A binder for this site on a thioesterase domain-containing protein from Tremellales has to cover a chemically mixed surface. Helices present small polar side chains alongside aliphatic ones, with acidic and basic groups nearby, so nonpolar burial has to be reconciled with hydrogen bonding and charge. The binder is a nanobody, and the structures and outcomes described here all come from computation, with nothing measured.

Target: MKPTAEQEALWQSVATMAVYGRDAVRTMRLIETDEVPKADDRGRRRVEGYTIAWEGRVLEDWTNIVGTLHGAASAWIVDTCTSAAMVAIHTDTFWGPPMMAGMTLSMELQYLHAAPLGTKLKIAVTILKCTETLAILRCEITDLETGKLFVVGNHLKTWKPLKAKL

Starting nanobody: QVQLQESGGGLVQPGGSLRLSCAASGSVGGIFVQGWYRQPPGKQREWVATINTEDRERYADSVKGRFAISRDNAKNTVYLQMNDLKPEDTAVYYCNATTFFRFSWGQGTQVTVSS

Numbering runs sequentially along each chain and follows no antibody scheme. Mutations are always in the binder, and each design is made from and compared with the parent, the best design so far.

The first design combines T98V and F100L in CDR3. T98 hydrogen-bonds to target S13, while F100 only grazes target P98. The predicted consequence is much worse binding. No reliable complex emerges, so neither mutation can be blamed alone, although valine cannot make threonine's hydrogen bond.

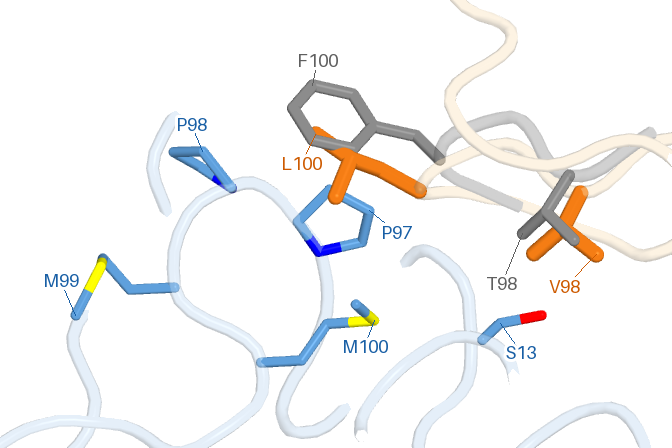
T98V and F100L beside target S13, P98 and M100, with old side chains gray, new ones orange and target residues blue. These views use one predicted model apiece and draw its polar contacts as dashes; the text follows the consensus of the predictions, so the two can differ.

The next design pairs F100L with V33M in CDR1, where valine rests against target S13, T16 and M17. Relative to the parent, it is predicted to bind far worse. Its placement is uncertain. Methionine may be too long for this spot, but F100L is common to both designs so far and could be responsible.

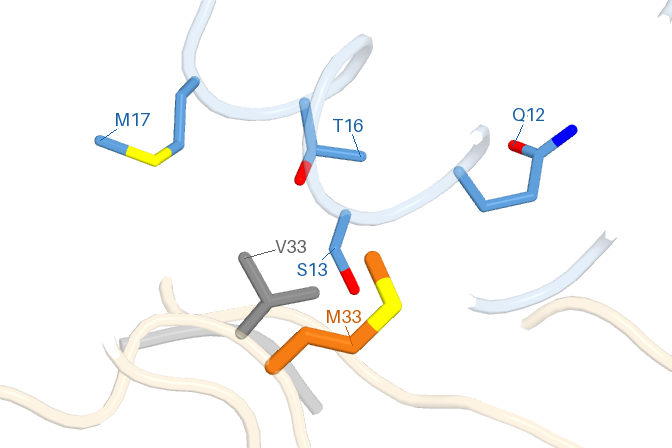
V33M beside target S13, T16 and M17.

V33T alters the same valine, together with E57T in CDR2, where glutamate has no lasting target contact. For this binder, the pair helps predicted binding and becomes the parent. T33 hydrogen-bonds to target S13, and binder Y37 to the backbone of target A9, while binder T50 loses its bond to target T16. T57 makes no steady contact, and the two contributions cannot be separated.

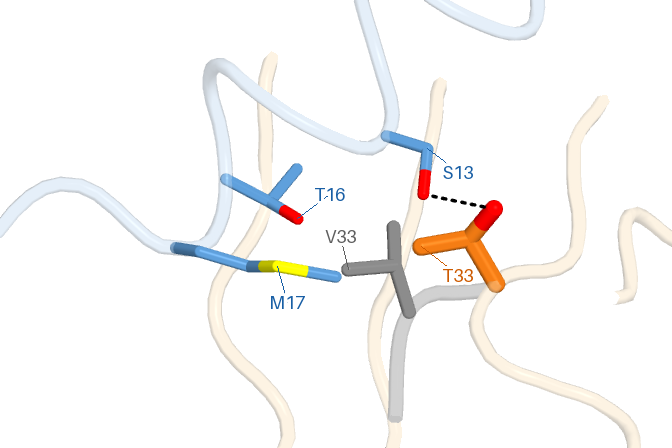
V33T beside target S13, T16 and M17.

F32K, R58N and F103L come together. F32 touches target M17, R58 hydrogen-bonds to target Q12 and lies over A15 and T16, and F103 covers target E6, A9 and L10. Modelled binding improves, and all three are carried forward. K32 and L103 keep the old contacts. N58 retains the Q12 bond and adds one to the backbone of target R26, which the backbone of binder T57 now also engages. A short, neutral amide plausibly approaches R26 more easily than arginine does.

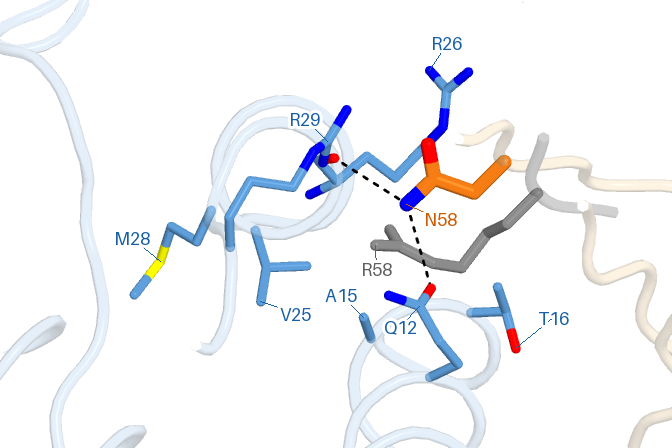
R58N beside target Q12, A15, T16 and R26.

N58Y replaces that amide, with its bonds to target Q12 and R26, while L103F restores the ring over target E6, A9 and L10. Compared with the parent, this design is expected to bind much worse. The binder cannot be placed with confidence. Since earlier parents accommodate F103, the bulky tyrosine is the likelier cause.

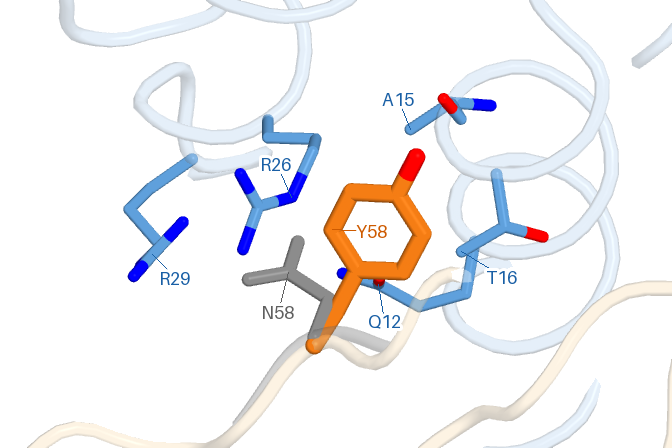
N58Y, laid onto the parent's pose, beside target Q12, T16 and R26.

The next design carries R56K, N58Q and R102F. R56 lies against the like-charged target R22, N58 bonds to target Q12 and R26, and R102 forms a salt bridge with target D92. Together they strongly hinder predicted binding. There is no dependable structure to inspect, though the longer amide or the loss of the salt bridge could contribute.

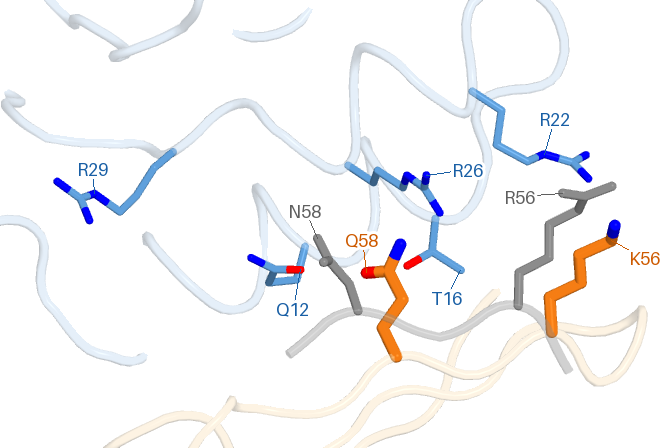
R56K and N58Q beside target Q12, R22 and R26.

R56D reverses the charge beside target R22. With it come T98S, at the hydrogen bond to target S13, and L103Y, over target E6, A9 and L10. Computed binding worsens sharply. D56 forms salt bridges with R22 and R26, and Y103 keeps leucine's contacts, but S98 scarcely reaches S13. Binder F101 leaves target L10, S13 and V14 as binder F100 moves toward target M17, H90 and M100. This disturbance of CDR3 may outweigh the new charge pairing.

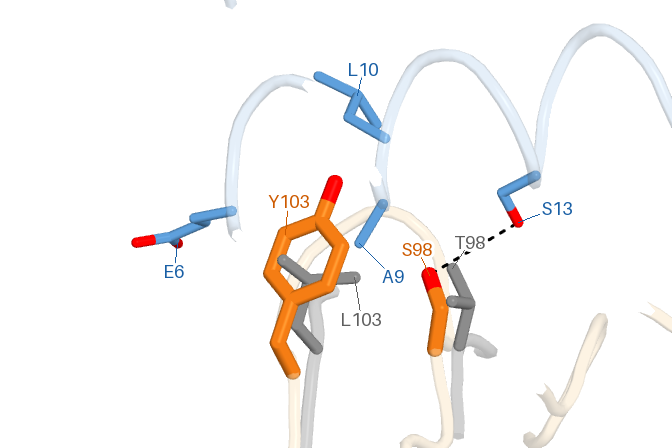
T98S and L103Y beside target E6, A9, L10 and S13.

R56D, again facing target R22, is now paired with F100P, where phenylalanine only brushes target P97 and M100. Predicted binding is about the same as the parent's, and the parent stays. D56 pairs with R22 and proline skims P97, but binder N58 loses its bond to the R26 backbone. The salt bridge brings no evident net gain, and the previous design's decline probably comes from its CDR3 mutations.

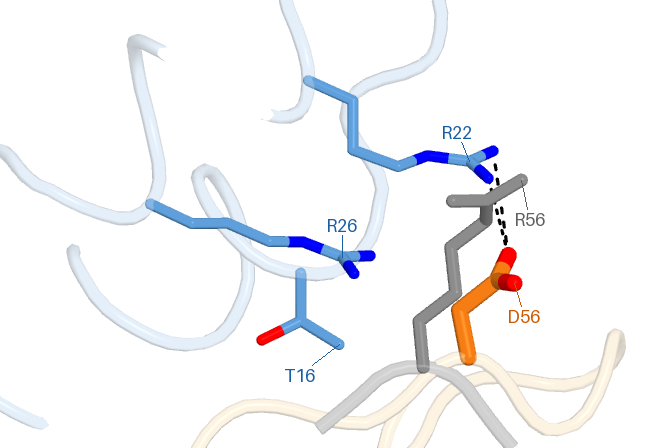
R56D beside target T16, R22 and R26.

R56Q, F101Y and L103K follow. R56 contacts target R22, F101 nestles among target L10, S13, V14, M17, V87 and M100, and L103 covers target E6, A9 and L10. The combination is expected to hinder binding severely. No convincing arrangement results. Burying a hydroxyl in the largely nonpolar pocket, or placing a charge against A9 and L10, may be costly.

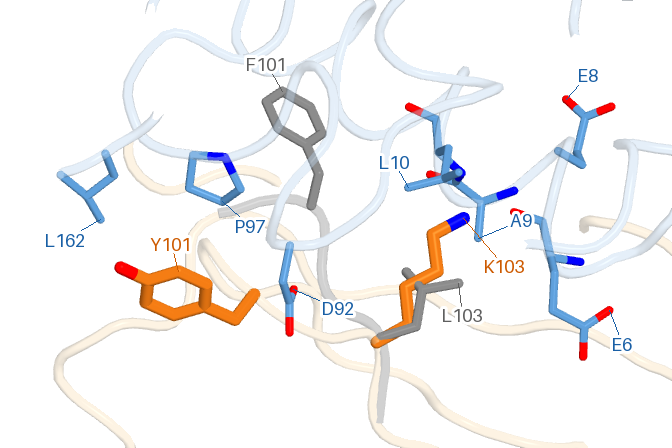
F101Y and L103K, laid onto the parent's pose, beside target E6, A9, L10 and D92.

N58K and R102S replace the residues bonded, respectively, to target Q12 and R26 and to target D92. The modelled result is much worse binding. K58 still bonds to Q12 but leaves R26 for A15 and T16, as the original arginine did. S102 loses the salt bridge and barely reaches target P98. Either loss could explain the decline.

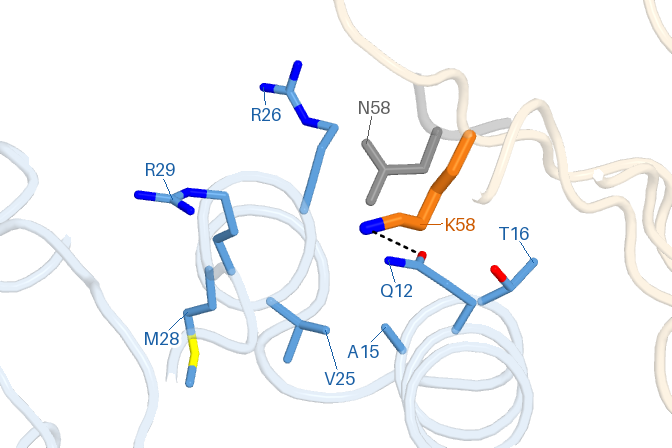
N58K beside target Q12, A15, T16 and R26.

N52Y is a single mutation in CDR2, where asparagine sits against target T16 and hydrogen-bonds to its backbone. Relative to the parent, it is predicted to bind far worse. No trustworthy complex forms. A large ring probably cannot fit where the short amide reaches the target's main chain.

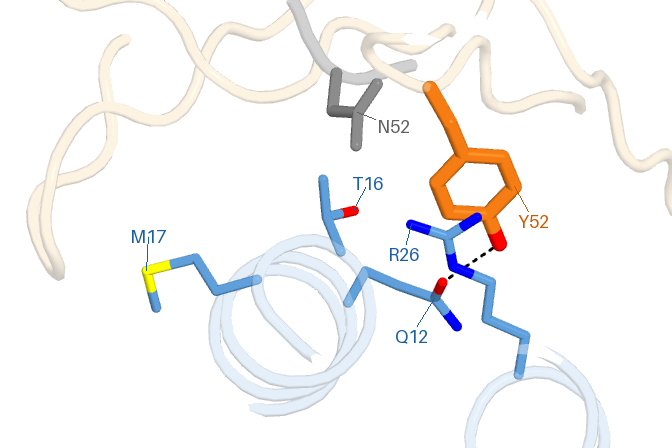
N52Y beside target Q12, T16 and M17.

N52E and N58Y replace both asparagines, one bonded to the target T16 backbone and the other to target Q12 and R26. For this binder, they greatly hinder predicted binding. The binding geometry is again unresolved. Glutamate cannot donate a hydrogen bond to a backbone carbonyl, but Y58 has already appeared in a poorly predicted design, so the cause is ambiguous.

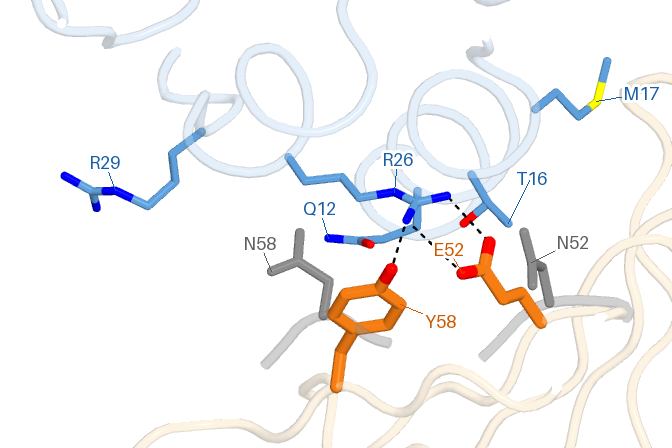
N52E and N58Y beside target Q12, T16 and R26.

T98H and F101S replace the threonine bonded to target S13 and the ring in the pocket around target L10, V14 and M17. Computed binding improves, making this the parent. H98 lies against target A9, L10 and S13, while S101 only skirts target H90, D92 and P97. Binder F100 takes over much of the pocket and bonds through its backbone to H90. The loop seems to shift, with one phenylalanine replacing the other. A similar movement accompanies T98S without benefit, so histidine's broader packing or the small serine may be what makes it favorable.

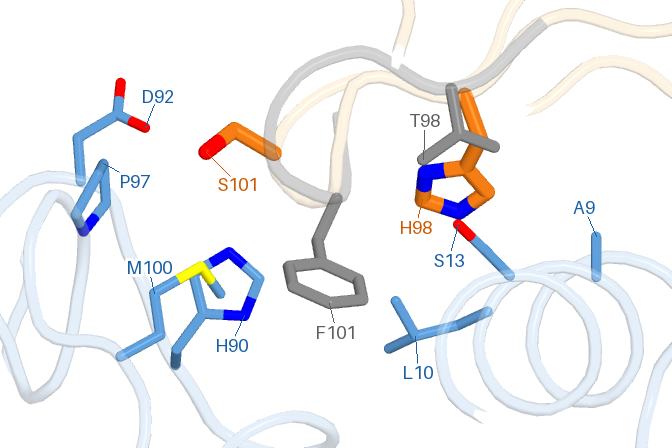
T98H and F101S beside target A9, L10, S13, H90 and D92.

F100Y and L103V are next. F100 now contacts target S13, V14, M17 and M100, and L103 rests on target E6 and A9. Against the parent, this design is expected to bind worse. Y100 keeps the backbone bond to target H90 but loses V14, and V103 hardly reaches E6 and A9. Thinner nonpolar packing at either position is a plausible cause.

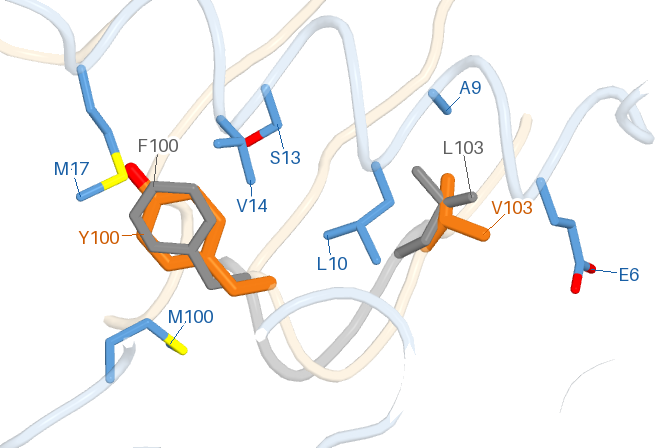
F100Y and L103V beside target E6, A9, V14 and M17.

T33V restores valine where threonine hydrogen-bonds to target S13 and touches M17. This mutation helps predicted binding and is kept. V33 fits against target S13, T16 and M17. Binder T50 regains its bond to T16, and binder N58 makes new bonds to target R26 and the A15 backbone, although binder Y37 loses its bond to target A9. Nonpolar packing apparently suits position 33 in this setting, which hints that the earlier gain owes something to E57T.

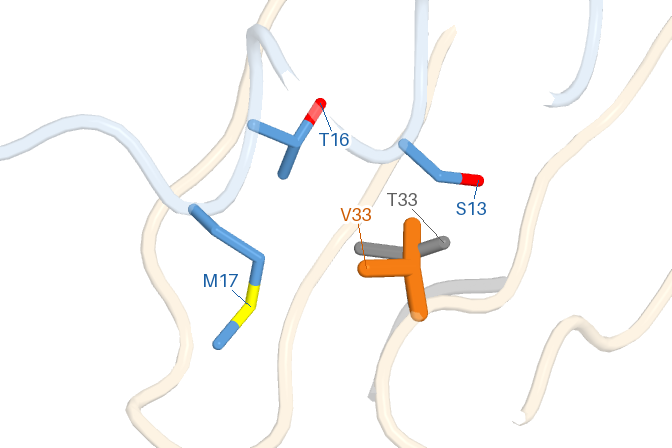
T33V beside target S13, T16 and M17.

This last design is the best overall, with a confidently modelled interface and far better predicted binding than the start. It carries F32K, E57T, R58N, T98H, F101S and F103L.

Final nanobody: QVQLQESGGGLVQPGGSLRLSCAASGSVGGIKVQGWYRQPPGKQREWVATINTEDRTNYADSVKGRFAISRDNAKNTVYLQMNDLKPEDTAVYYCNAHTFSRLSWGQGTQVTVSS

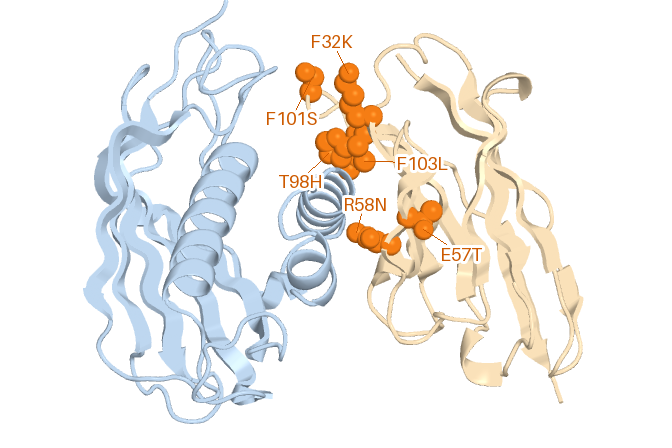
The final complex, with the target pale blue, the binder pale orange and side chains that differ from the start as orange spheres.

The predictions favor a binder that places one CDR3 phenylalanine, finally F100, among target L10, S13, V14, M17 and M100. Around it they favor H98 against target L10 and S13, a small S101 bonded to target D92, L103 over target E6 and A9, and a compact V33 against target S13, T16 and M17. CDR2 does best with short, neutral hydrogen-bonding residues: T50 and N52 at target T16, and N58, helped by the T57 backbone, at target R26. Charge pairing at binder position 56 shows no clear advantage.

The clearest mutation to avoid is N52Y. Designs that replace N58 with a longer residue, remove R102, put tyrosine in place of the pocket phenylalanine or shorten L103 also fare worse in the predictions, though each of those changes comes with other mutations.